Researcher: Which surface of the target does this binder cover?

Modeller: A mostly helical patch, with an adjoining loop and the amino terminus, on a hydrogenase expression/formation protein from Thiotrichaceae. All structures and binding effects here are computed and would need confirming by experiment.

Researcher: The target sequence is: MNLIDRLTADLGYPLLTDQASLEAFAATQENSVVFLPANPQHYPETLDVAIVLPEFVKVFSGRMTAGVADMNFAKELAAKYSITEWPALLFLRHGEYLGTITRMRNWDVYLSKINAFLSSSVPAKAPGIGIPVVGAPLAAGCH

The starting minibinder, 87 residues long, is: MYRVLVVDERERVYMEDAEARPAVLEAGARALGVSVEEAREIFRDRLAEIERRLARGEMALFRQRARIRGREELLRVLAIERPPGEQ

How do they meet?

Modeller: Mainly through the binder's strands. Binder V7, L78 and I80 cover hydrophobic side chains, including target I51 and W107, while arginines pair with target D48 and E55. Mutations are always in the binder, and each variant is compared with its parent, the best design so far.

Researcher: Do L61T and R63Q improve the fit to the target?

Modeller: No, predicted binding worsens. In the parent's third strand, L61 rests against target D48 and R63 forms a salt bridge with it. The variant cannot be placed reliably, so weaker pairing with that aspartate is only an inference.

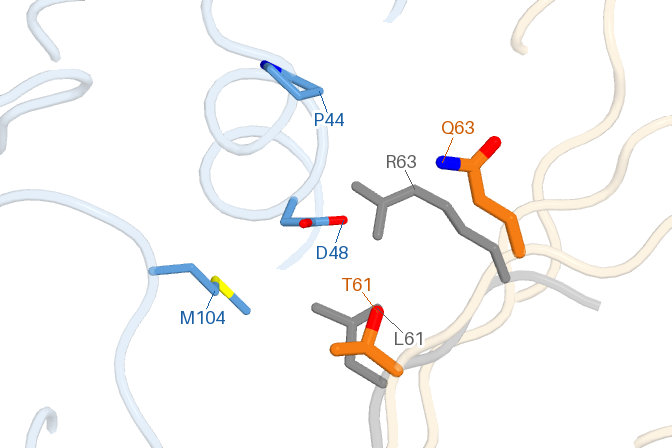
L61T and R63Q near target P44, D48 and M104, with old side chains gray, new ones orange and target residues blue. Each close-up shows one of several predicted models, with close polar atoms joined by dashes; the text goes by what most predictions agree on, which may be fewer bonds.

Researcher: Does the M59K, Q87E variant gain or lose affinity?

Modeller: It is predicted to lose a great deal, and its placement is uncertain. Binder M59 nestles among target V52, M104, N106 and W107, whereas Q87 only grazes target K58. Burying lysine's charge could be costly, though neither mutation is isolated.

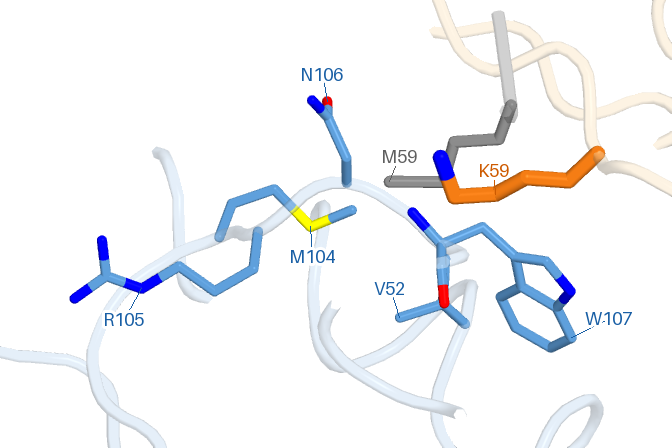
M59K near target V52, M104, N106 and W107.

Researcher: What does L61R do to the interaction?

Modeller: It tightens the modelled interaction, and this variant becomes the parent. Arginine keeps leucine's contact with target D48, adds a salt bridge to it and lies against target M104. A long chain with a positive tip seems to suit an acid beside a hydrophobic residue.

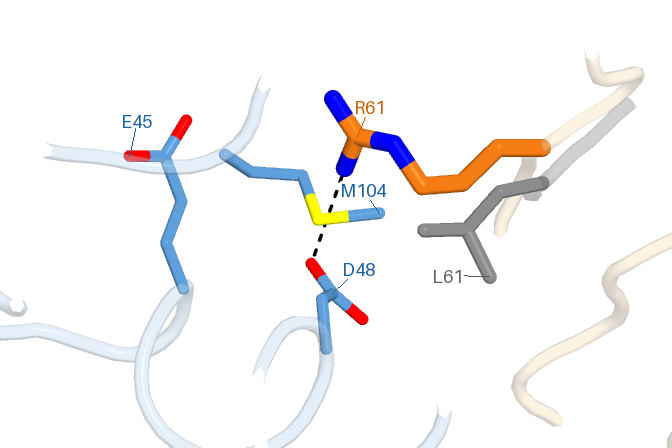
L61R near target E45, D48 and M104.

Researcher: Do R61L and I80V make a better interface?

Modeller: No, computed binding weakens. Leucine gives up the salt bridge to target D48, and the shorter valine still touches target W107 but no longer E55. Binder E81 also loses its backbone hydrogen bond to target W107.

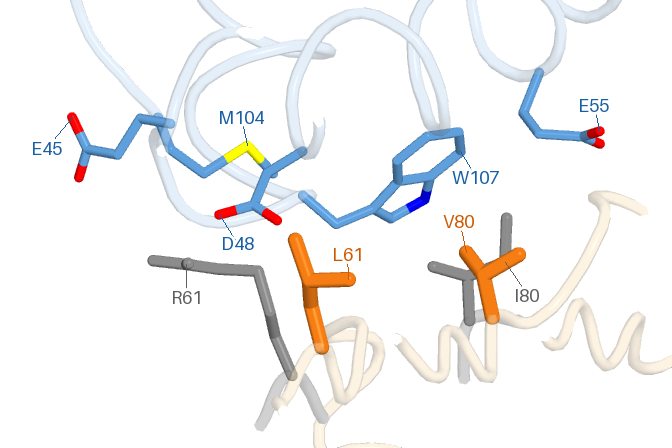
R61L and I80V near target D48, E55, M104 and W107.

Researcher: Does affinity rise or fall with E11G and R76F?

Modeller: Predicted affinity falls sharply. Binder E11 hydrogen-bonds to the backbone of target N2 and L3, while glycine hardly reaches them. F76 lies against target D48 and I51 without arginine's salt bridge, though binder R63 picks one up. Either loss could matter.

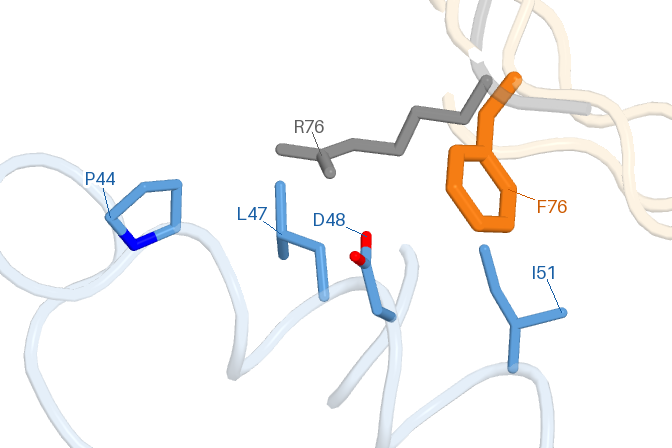
R76F near target L47, D48 and I51.

Researcher: Say what D17R with M59P does to the interaction.

Modeller: It is expected to loosen it greatly, and no dependable bound arrangement emerges. Binder D17 has no lasting target contact, but M59 touches target M104 and W107. Proline may sacrifice that packing and distort the loop.

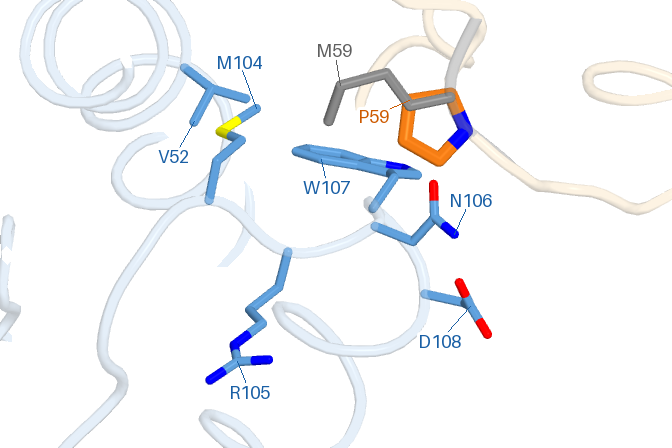
M59P laid onto the parent's pose, near target M104, N106 and W107.

Researcher: Do E58I and M59W improve complementarity?

Modeller: No, predicted binding worsens. Binder I58 meets target N106, where glutamate only skimmed the surface. W59 keeps methionine's partners, adds target V52, N106 and Y110, and hydrogen-bonds to the backbone of target R105. Binder I80 loses target E55, however, so the extra bulk may disturb the neighbouring fit.

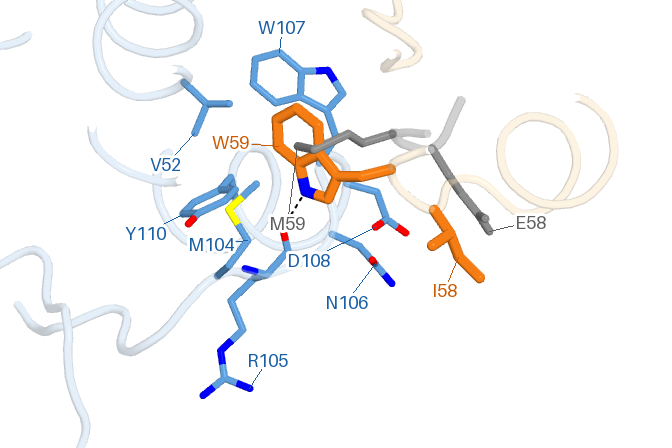
E58I and M59W near target M104, R105, N106, W107 and Y110.

Researcher: Does V13M gain or lose affinity against the parent?

Modeller: It loses predicted affinity. Methionine keeps valine's contact with target R6 and reaches target I51, but binder E11 loses its hydrogen bond to target N2. Compact, branched valine may suit this strand better.

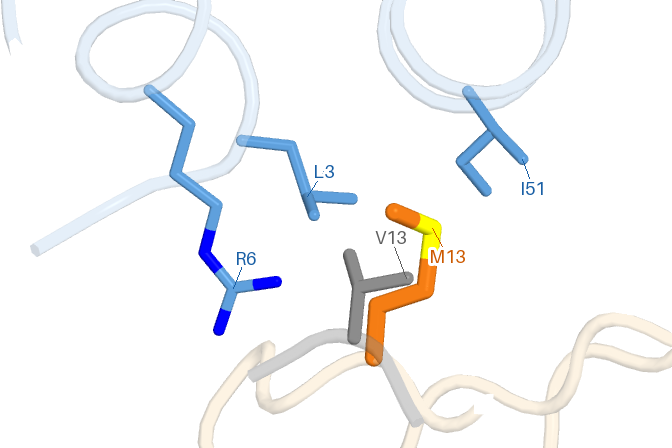
V13M near target L3, R6 and I51.

Researcher: How do E11L and E86D affect the interaction?

Modeller: They loosen it greatly in the prediction. Binder L11 still touches target N2 and L3, but its side chain cannot hydrogen-bond to their backbone. The shorter D86 lets go of target V59, so both mutations may contribute.

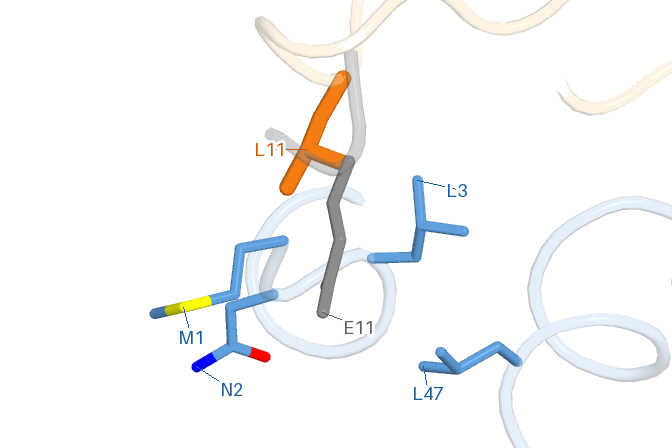
E11L near target N2, L3 and L47.

Researcher: Is the fit better with R3Y and R53Q?

Modeller: No, modelled binding is weaker. Tyrosine replaces the salt bridge to target E55 with a hydrogen bond and packing, perhaps a poor exchange. Binder position 53 stays off the interface. Elsewhere, binder R82 gains target V59 and W107, while E11 loses its bond to target N2.

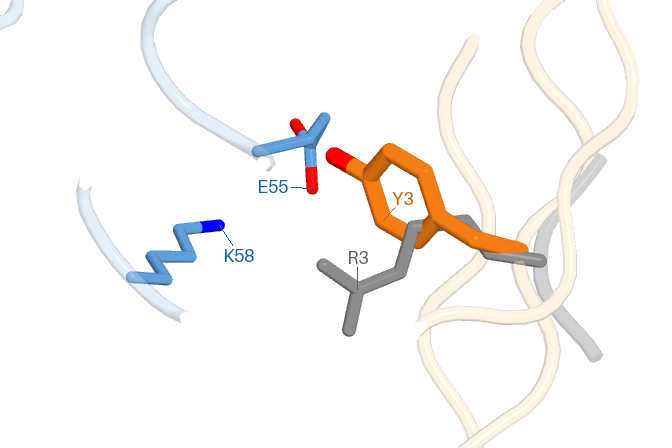
R3Y near target E55 and K58.

Researcher: Which way does affinity move with E11G and I80V?

Modeller: Steeply down, by prediction, with no trustworthy pose. Glycine removes the carboxylate that holds the target's amino-terminal backbone, and valine shortens a side chain lying on target E55 and W107. Both ends of the interface may suffer.

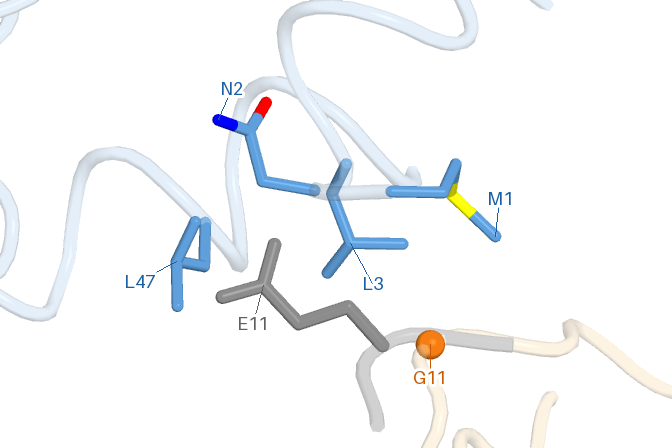
E11G near target N2, L3 and L47.

Researcher: What do V13R and Q87E do to the interaction?

Modeller: The computed interaction is far looser and its geometry unresolved. Binder V13 sits against target R6, so arginine there could be repelled. Q87 only brushes target K58, but its mutation cannot be ruled out as a cause.

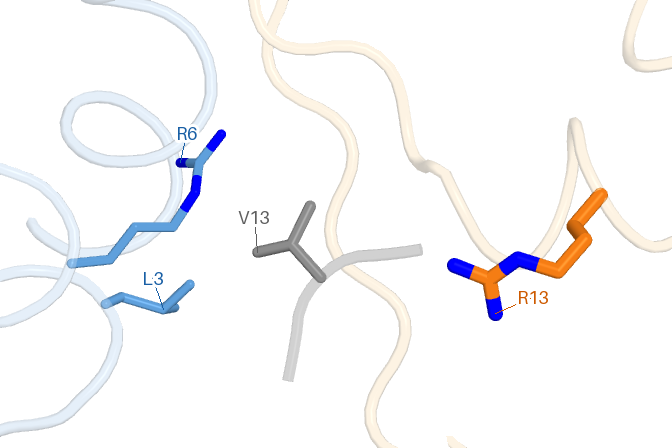
V13R laid onto the parent's pose, near target L3 and R6.

Researcher: Do L47F and E81P improve the interface?

Modeller: Yes, predicted binding improves, and both carry forward. Proline retains the backbone hydrogen bond to target W107 and adds packing against it, a common pairing with aromatic rings. Binder position 47, in the second helix, has no regular target contact either way, but could contribute through the fold.

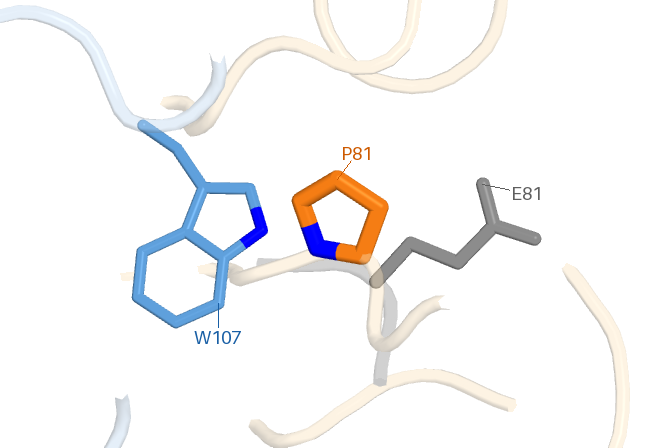
E81P near target W107.

Researcher: Does the R76L, P83E variant gain or lose affinity?

Modeller: It gains predicted affinity and becomes the parent. Position 76 trades a salt bridge with target D48 for packing against it, and E83 gives up proline's contact with target V59. Meanwhile binder R63 bridges to target D48, and L5 and V13 settle onto target I51. That rearrangement may outweigh the losses.

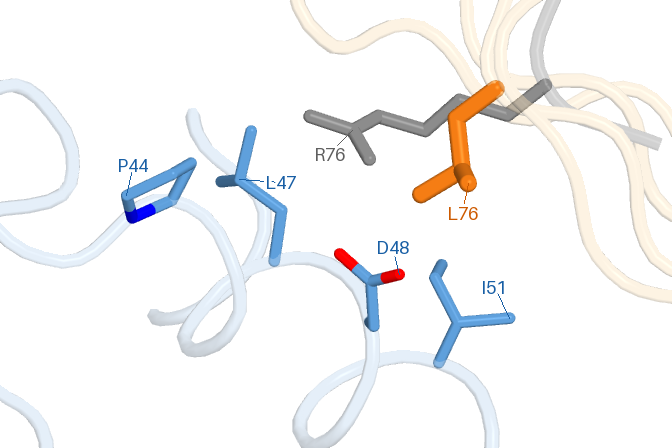
R76L near target L47, D48 and I51.

Researcher: Say what L25V and E73Q do to the interaction.

Modeller: They tighten it in the prediction, and both are kept. Neither position, in the first helix and fourth strand respectively, holds a target contact before or after. The contacts do not explain this gain.

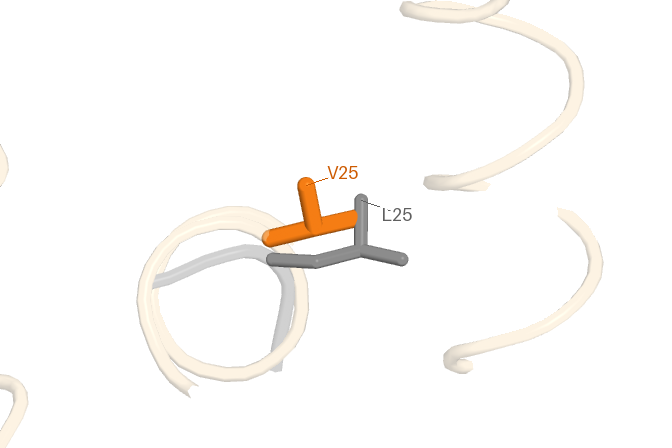
L25V, with no target residue close enough to draw.

Researcher: Do V24A and V34I improve the fit?

Modeller: No, computed binding worsens. These helix and loop positions make no sustained target contact in either design, leaving the cause unclear.

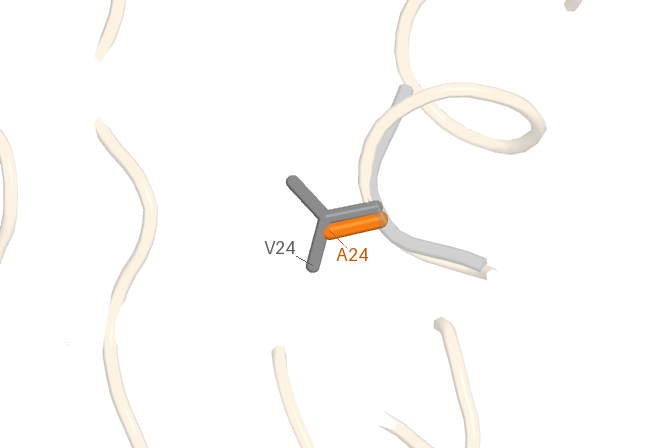
V24A, with no target residue within drawing range.

Researcher: Is affinity higher or lower with R61L and P81R?

Modeller: It is predicted to be much lower. Leucine still touches target D48 and M104 but lacks the salt bridge, and R81 abandons proline's contact with target W107. Binder L5 and V13 also leave target I51, although L76 reaches it.

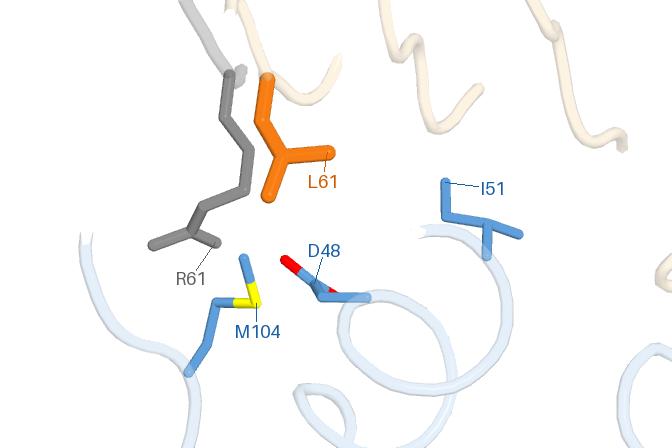
R61L near target D48, I51 and M104.

Researcher: What happens to the interaction with R3I and R10Y?

Modeller: It is expected to loosen. Isoleucine touches target E55 without pairing with its charge, and binder L5 loses that glutamate too. Y10, unlike the original arginine, makes a backbone hydrogen bond to target N2, apparently too little to compensate.

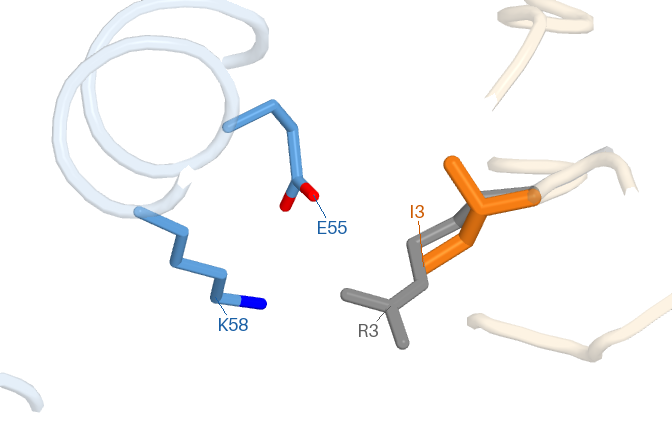
R3I near target E55 and K58.

Researcher: Do L76Y and P81A improve complementarity?

Modeller: No, predicted binding is far worse. Tyrosine adds a hydrogen bond to target D48 and contact with target I51, but binder R63 loses its salt bridge to the former and V13 its contact with the latter. Alanine has a backbone hydrogen bond to target W107 but lacks proline's packing. Either mutation could be responsible.

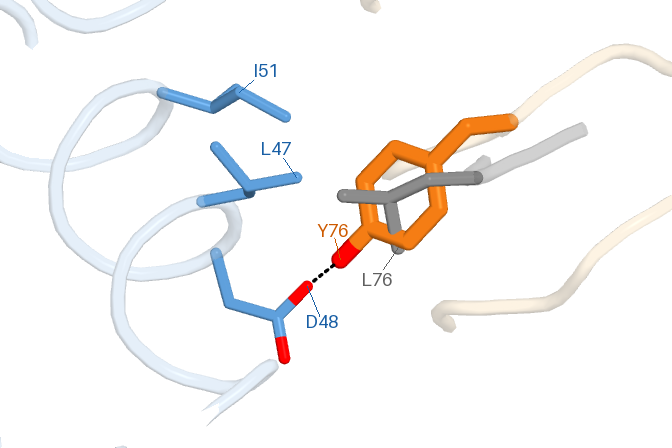
L76Y near target L47, D48 and I51.

Researcher: Which design comes out best overall?

Modeller: The one carrying L25V, L47F, L61R, E73Q, R76L, E81P and P83E. It is predicted to bind far better than the start, with a confidently modelled interface.

Its sequence is: MYRVLVVDERERVYMEDAEARPAVVEAGARALGVSVEEAREIFRDRFAEIERRLARGEMARFRQRARIRGREQLLLVLAIPREPGEQ

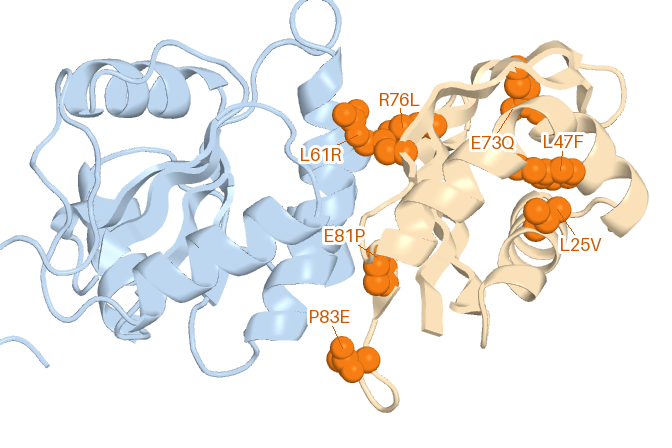
The final complex, with the target pale blue, the binder pale orange and side chains that differ from the start as orange spheres.

Researcher: What does this target want from a binder?

Modeller: The predictions favor arginines facing its acids: binder R61 and R63 at target D48, and R3 at target E55. The case for R61 is clearest, since that mutation appears alone. They also favor a hydrogen-bond acceptor, binder E11, at the target's amino-terminal backbone.

Around these, they favor moderately sized hydrophobic side chains: binder L5, V7, V13 and L78 over target I51, L76 beside target D48, and M59, I80 and P81 around target W107.

They disfavor longer side chains at binder position 13; lysine, proline or tryptophan at 59; aromatics at 76; and giving up R3, E11, R61, R63, I80 or P81. Most of that evidence comes from paired mutations, so individual roles remain inferred. Added contacts alone are a poor guide, because a larger side chain can gain its own while its neighbours lose theirs.